Biochemist: The target is a bacterial arsenite methyltransferase: MEQPGGHQVITDILPTGGENPSSGTPISSTEVARIRSAIKEKYKNVSRTAAGFFKYPVGREGAKNLGYRDAIVDCAPDYLVESFCGVGNPFLPGPIKCGSTVLDIGCGAGFDMYVAASFTTMSGTVEGVDLTGEMVAKARKNLQNLGLDNCRVHLVDTEVLPFDDERFDTVISNGAINLSPYKDKLFDEIFRVLKNGGRLQFADIILDKDLPPEVKKSSQAWSE

The starting minibinder is: MKKKLKSKIFALEKKNGKIILDLFGNFSEEEVVKILEKLGVEKEKAKELYEEEKKRKEVEGVE

Here is the predicted structure of the unmutated complex.
């Protein structure tokens, strides 16, 4: 007998007062469309190269600075690492077990999927999702070129994940959860697809200064 | 005024239908609350989760 799904559990940890749970004023559907369009445009360009689009080290330099194992980074071909724009190392909180099933949210050109696959081996499965068609296409090509037949990439338009309940041992994300205009819905979906005992491991950006509310809702601020 | 970017790495565990915050490394309450607010957690609830995790971690190495 199935429970109603992960939405009830997320509601248990979120405020019950209801009318403005995440930001005070709900983001309109028009504003959401603008935010998604800005993200798609920026990451279309980033899919060619991350160089020049970020104020922190990206690409191979970025990966080396974030504490990934040297052997993994050194073996990554340039075409895989050139679009890497992660903000941390989502593998640090805990090991990825051999044979396990992993989801990468906001997989970009597939660098963290490649890293995850080095831990799961071919006996495991790595799935990735991204909003950006150009990133999905590049990730598919990169992972095919690497012979990683246990890796699959999905284009998604919303926070709804195209997977069954309790599918994944680990969900990772590297700077992508922060980009969602519906973080609570994305979080519900992550919770839904995680197995009991599964973990979400993610890197996020903390600003030293608060942005004004109007800037936080602008498409420019969301694409940074 | 220039923005300063810091990144932190978080883990959340699904256990018995609930979410358990599990912090890796040194985090201030302000940093954790900011991250959880971005995930849609109300500020006072985020403070509660931080205090629960801080208390749990204080006894973890002794037990």
């Amino acid at each position: 007998m199935e429970q109603p799904g992960g939405h009830q559990v997320i509601t248990d940890i979120l405020p019950t007062g209801g009318e403005n749970p995440s930001s005070g004023t709900p983001i309109s559907s028009t504003e959401v469309a603008r935010i998604r369009s800005a993200i798609k445009e920026k990451y279309k360009n980033v899919s060619r190269t991350a160089a020049g689009f970020f104020k922190y080290p990206v690409g191979r330099e970025g990966a080396k600075n974030l504490g990934y194992r040297d052997a993994i980074v050194d073996c990554a071909p340039d075409y895989l690492v050139e679009s890497f724009c992660g903000v941390g190392n989502p593998f640090l909180p805990g090991p990825i077990k051999c044979g396990s099933t992993v989801l990468d949210i906001g997989c970009g050109a597939g660098f963290d999927m490649y890293v995850a696959a080095s831990f799961t081996t071919m006996s495991g499965t790595v799935e990735g999702v991204d909003l950006t068609g150009e990133m999905v296409a590049k990730a598919r090509k990169n992972l095919q070129n690497l012979g990683l037949d246990n890796c699959r990439v999905h284009l998604v338009d919303t926070e709804v994940l195209p997977f069954d309940d309790e599918r994944f041992d680990t969900v990772i994300s590297n700077g992508a959860i922060n980009l969602s205009p519906y973080k609570d819905k994305l979080f519900d979906e992550i919770f839904r697809v995680l197995k009991n005992g599964g973990r979400l491991q993610f890197a996020d950006i903390i600003l030293d200064k608060d942005l004004p509310p109007e800037v936080k809702k602008s498409s420019q601020a969301w694409s940074e | 005024m220039k923005k300063k970017l810091k990144s932190k790495i978080f883990a959340l565990e699904k256990k018995n239908g609930k979410i358990i915050l599990d912090l890796f490394g040194n985090f201030s309450e302000e940093e954790v609350v900011k991250i959880l607010e971005k995930l849609g957690v109300e500020k006072e609830k985020a403070k509660e989760l931080y205090e629960e995790e801080k208390k749990r971690k204080e006894v973890e190495g002794v037990e």

Structural biologist: Every structure and binding outcome we discuss is a computational prediction, not a measurement.

Biochemist: The first trial is K8→L/L39→V. Binder K8, in the first strand, touches target I206 and shares a backbone hydrogen bond with target D204. Binder L39, in the first helix, rests against target F187 and F202. What happens?

Structural biologist: Predicted affinity rises, and both substitutions are kept. L8 preserves the lysine's contacts, V39 meets target I177 and F202, and the binder shifts so that its V41 reaches target F187. The hydrophobic surfaces may fit together better, though neither substitution can be credited alone.

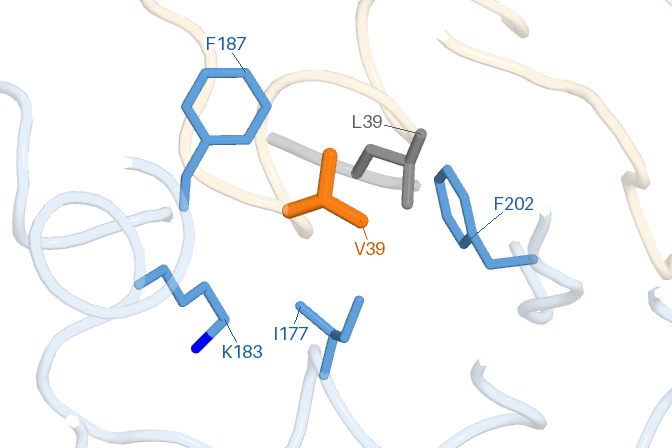
L39→V is shown with the old side chain gray, the new one orange, and target I177, K183, F187 and F202 blue. Only one of the repeated predictions is pictured each time, with dashes for its possible hydrogen bonds; only those that persist from model to model count as bonds in the text.

Biochemist: Binder F24 sits in a loop against target L92 and P93. What about F24→E?

Structural biologist: It ranks lower than the best design so far. Glutamate reaches the same two residues, but a charge probably suits that nonpolar patch poorly.

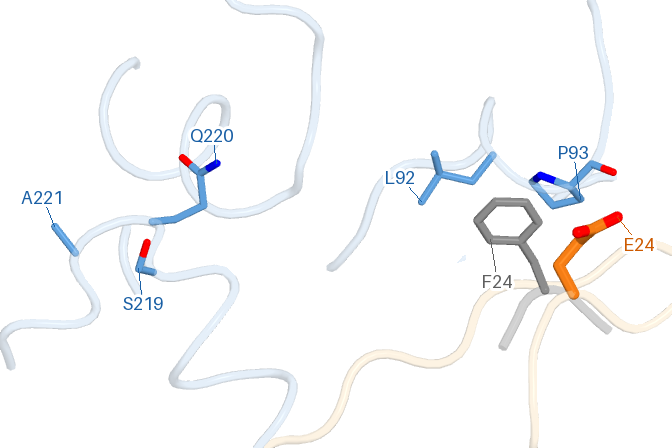
F24→E is shown near target L92 and P93.

Biochemist: Next is S7→K/L8→R/L12→M/E13→M, all in the first strand. S7 hydrogen-bonds to the backbone of target V87, L8 touches target I206, L12 lies against target F187 and L200, and E13 forms a salt bridge with target R199.

Structural biologist: Predicted affinity falls sharply, and the binder cannot be placed reliably. Adding two positive charges while removing the partner of target R199 may contribute, but the effects cannot be separated.

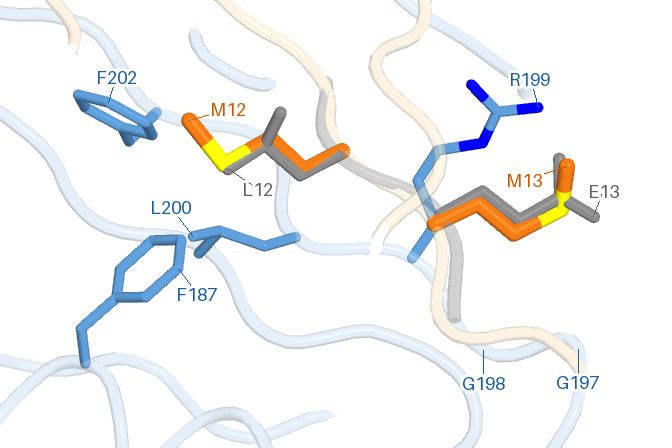
L12→M/E13→M is shown with target F187, R199, L200 and F202.

Biochemist: And K6→Y/F24→M/F27→V/G40→Y? K6 pairs its backbone with target I206 and touches target D208. In the binder's loops, F24 covers target L92 and P93, F27 has no consistent contact, and G40 grazes target K183 and D184.

Structural biologist: This is expected to be a much weaker binder. No dependable arrangement emerges, so there are no new contacts to identify the cause.

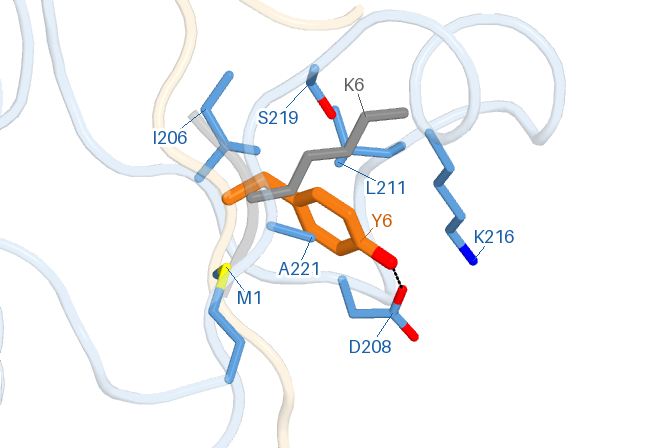
K6→Y is shown with target I206, D208 and L211.

Biochemist: What of A11→L/I19→V? A11 lightly brushes target P93 and R199 through Q201, while I19, in the binder's second strand, contacts target F187 and F191.

Structural biologist: The design ranks far lower, with no trustworthy binding position. Leucine might crowd the strand, or valine might leave the target's phenylalanines less covered.

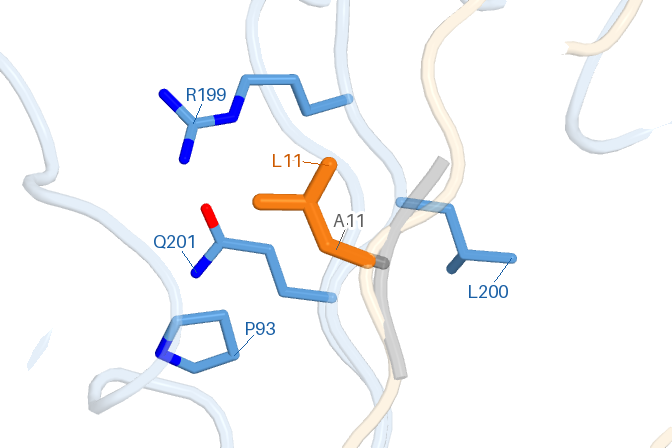
A11→L is shown among target P93, R199, L200 and Q201.

Biochemist: Then comes K4→H/F24→M/E31→R/V39→W. Loop residue K4 touches target D208 and pairs with its backbone, and F24 rests on target L92 and P93. In the first helix, E31 contacts target I206 and L211, near the like charge of D208, and V39 meets target I177 and F202.

Structural biologist: Predicted affinity falls. H4 retains only the backbone bond, M24 keeps both partners, R31 merely skims target D208, and W39 adds target L200. Lost packing or tryptophan's bulk may outweigh any relief from charge repulsion.

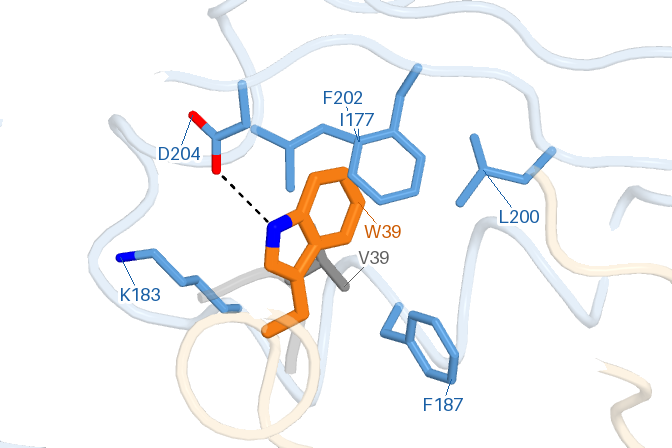
V39→W is shown with target I177, F187, L200 and F202.

Biochemist: How does S7→D/A11→S fare? S7 bonds to the backbone of target V87, and A11 has its light contacts around target Q201.

Structural biologist: It ranks about level and is not adopted. D7 has no stable partner, S11 makes the same faint contacts, and the binder shifts, losing backbone bonds to target I206 and D208. The contacts don't explain why that costs so little.

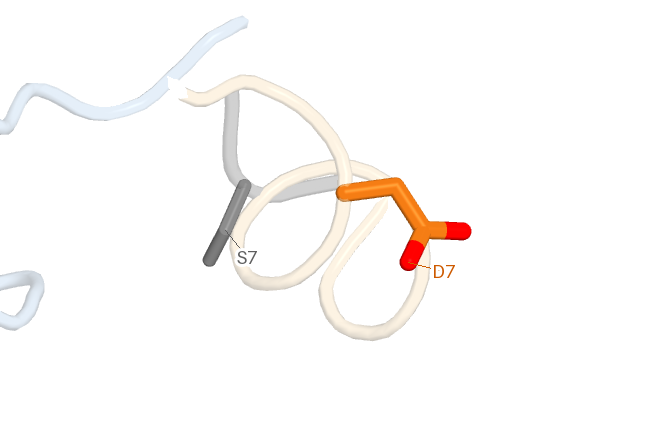
S7→D is shown with the old binder overlaid on the new pose.

Biochemist: Binder F10, midway along the first strand, lies against target F202 and pairs with its backbone. What does F10→M do?

Structural biologist: Predicted affinity rises substantially, making this the best design so far. M10 keeps both interactions, while binder L12 gains contact with target F202 and binder I35 with target I205. Replacing a rigid ring with a flexible hydrophobic chain may let the neighbours settle closer.

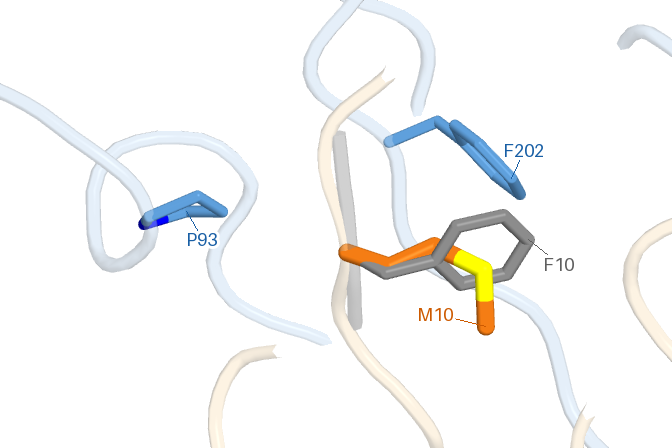
F10→M is shown beside target P93 and F202.

Biochemist: Now take L5→E/S7→V/I19→L/F27→Y. L5, in the first strand, touches target I205, S7 bonds to target V87, I19 meets target F187 and F191, and F27 has no lasting contact.

Structural biologist: It ranks higher, and all four are carried forward. The binder shifts, with E5 touching target I205 and L207 and V7 only brushing the area around target V87. L19 keeps both phenylalanines, and Y27 still has no regular partner. Some contacts disappear, including the two just gained, so the source of the improvement is unclear.

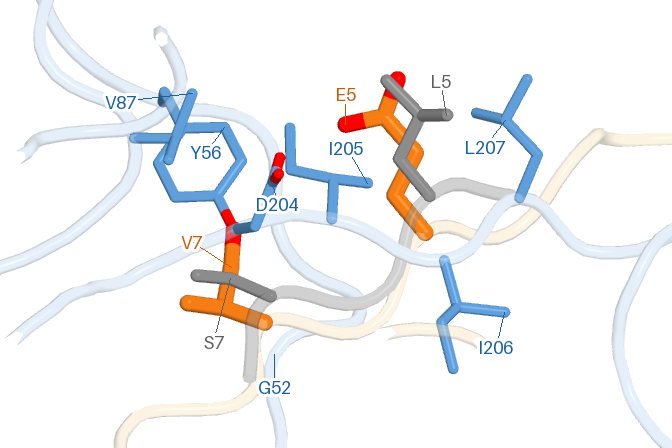
L5→E/S7→V is overlaid on the new pose near target V87, I205 and L207.

Biochemist: Binder V7 only grazes target V87, G88 and A203 through I205. What about V7→Y?

Structural biologist: A much weaker binder is predicted. Tyrosine does press against target V87 and I205, but the binder moves and its I9 loses target A203. The ring is probably too bulky for this spot.

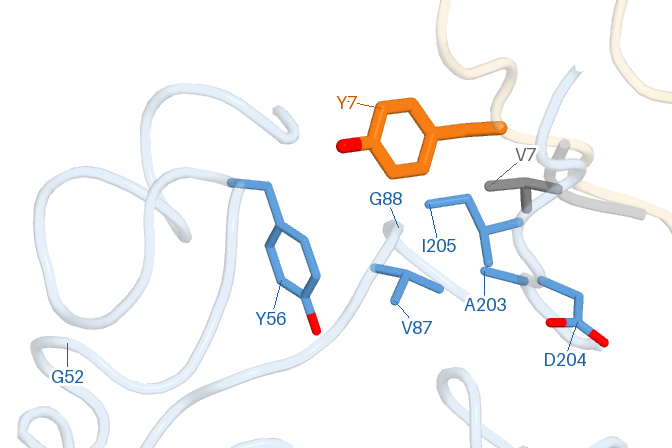
V7→Y is shown with target V87, G88, A203 and I205.

Biochemist: And L36→F, in the first helix? The leucine scarcely reaches target F202.

Structural biologist: Predicted affinity falls steeply. F36 finds no consistent target contact, and in the shifted complex binder I9, A11 and L12 lose target L92, Q201 and F187, respectively. The larger ring may disturb the binder's own packing, and through it the interface.

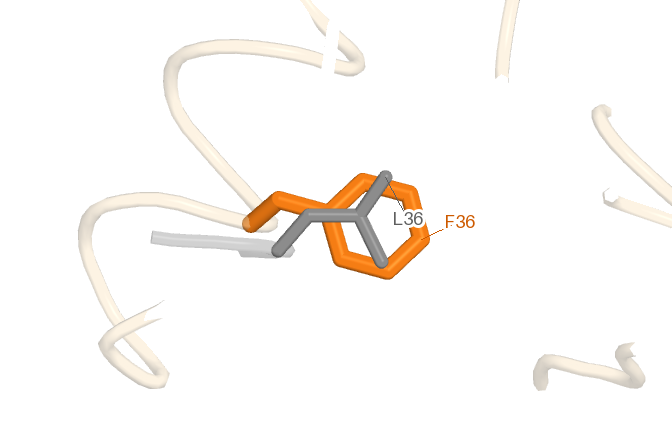
L36→F is shown with the old binder superimposed on the new pose.

Biochemist: Binder E5 lies against target I205 and L207. Does reversing its charge with E5→K matter?

Structural biologist: The ranking is essentially unchanged, so E5 stays. The binder shifts, and lysine touches only target I205. Charge seems unimportant at this position.

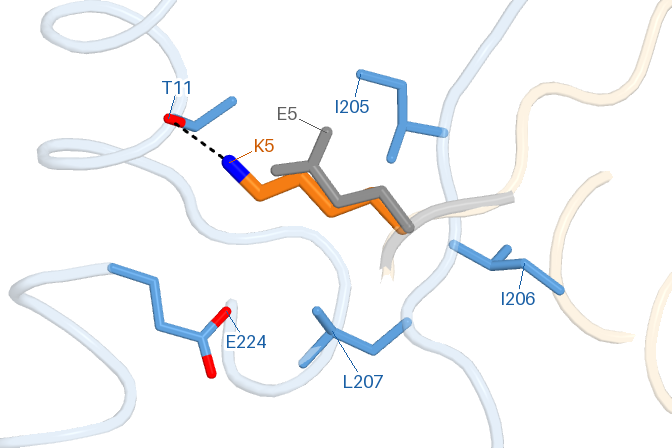
E5→K is overlaid on the new pose near target I205 and L207.

Biochemist: What about E13→S? The glutamate touches target G197 and R199, forming a salt bridge with the latter.

Structural biologist: That ranks far lower. The binder moves, and serine hardly reaches target G198 and R199. It has neither the length nor the charge for the salt bridge, which likely accounts for the drop.

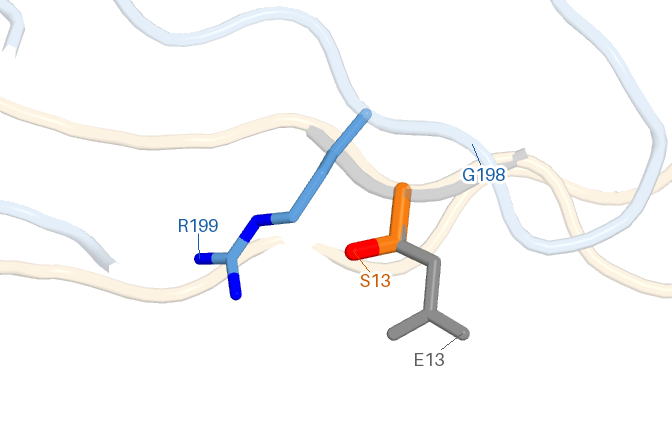
E13→S is overlaid on the new pose beside target G198 and R199.

Biochemist: How about F24→Y, where the binder's ring rests on target L92 and P93?

Structural biologist: Predicted affinity holds about steady, and F24 remains. Tyrosine makes the same contacts. Together with the glutamate result, this suggests that the patch favors a nonpolar face but tolerates an added hydroxyl.

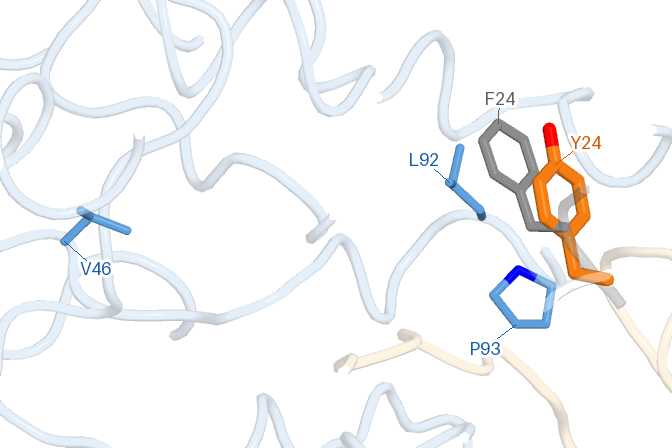
F24→Y is shown with target V46, L92 and P93.

Biochemist: Consider N16→V/L19→G/E37→D/E60→K. Loop residue N16 hydrogen-bonds through its backbone to target N196, and L19 contacts target F187 and F191. In the binder's helices, E37 brushes target K183 and E60 has no regular partner.

Structural biologist: Expected binding is much weaker, and no reliable complex is predicted. Glycine removes a hydrophobic side chain and tends to destabilize strands, so L19→G is a plausible cause, though it is not isolated.

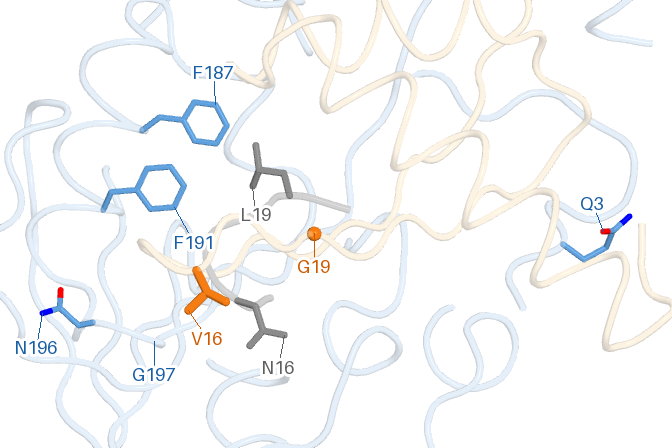
N16→V/L19→G is shown with target F187, F191 and N196.

Biochemist: What does E5→Y do, given the glutamate's contacts with target I205 and L207?

Structural biologist: It ranks about the same and is not kept. The binder shifts, and tyrosine retains only target I205, as lysine does. Quite different side chains can apparently supply that contact.

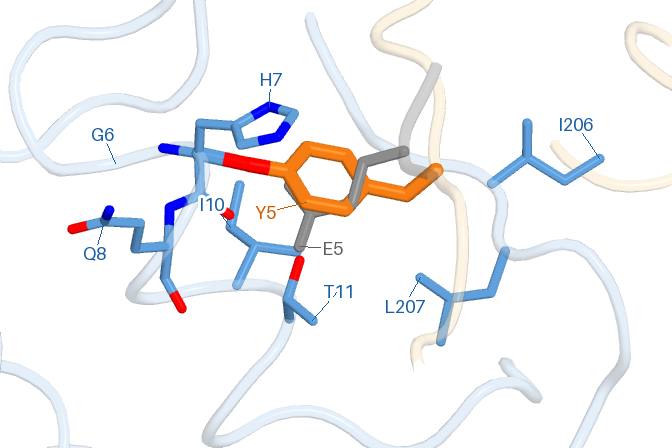
E5→Y is overlaid on the new pose near target I206 and L207.

Biochemist: And K6→Q? In the best design so far, K6 shares just a backbone hydrogen bond with target I206.

Structural biologist: Predicted affinity falls a long way. Glutamine keeps that bond, so the contacts don't explain it. K6 forms a salt bridge with target D208 in the starting design, which hints that its charge could matter.

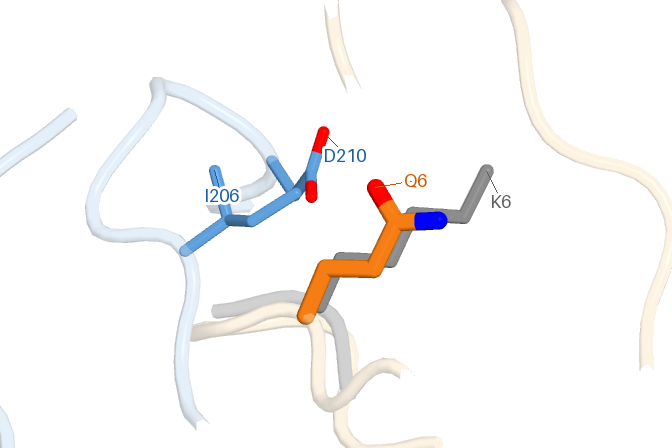
K6→Q is overlaid on the new pose with target I206 and D210.

Biochemist: Which design is best overall?

Structural biologist: The one carrying L5→E/S7→V/K8→L/F10→M/I19→L/F27→Y/L39→V. It ranks far higher than the start, and its interface is predicted with confidence. Its sequence is: MKKKEKVLIMALEKKNGKLILDLFGNYSEEEVVKILEKVGVEKEKAKELYEEEKKRKEVEGVE

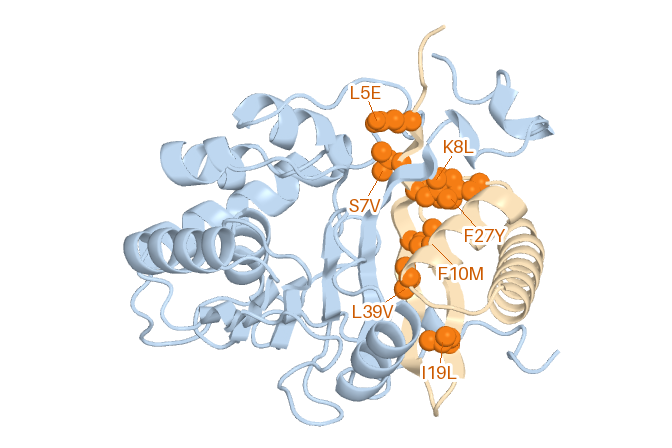
The final complex is shown with the target pale blue, the binder pale orange, and side chains that differ from the start as orange spheres.

Biochemist: So what does this target want from a binder?

Structural biologist: The predictions favor an extended chain whose backbone, at binder positions 4, 6, 8, 10, 12 and 14, pairs along target G197 through D208. Hydrophobic side chains flank that pairing. Binder M10, L12, L19, I35, V39 and V41 cover the surface around target F187, F191 and F202, with methionine clearly preferred to phenylalanine at 10. Binder L8 meets target I206, while binder I9 and an aromatic ring at 24 cover target L92 and P93.

They also favor glutamate at binder position 13, joining binder D22 in salt bridges to target R199, and lysine at binder position 6. Position 5 is permissive. They disfavor large rings at 7 and 36, a negative charge at 24, and a short neutral side chain at 13.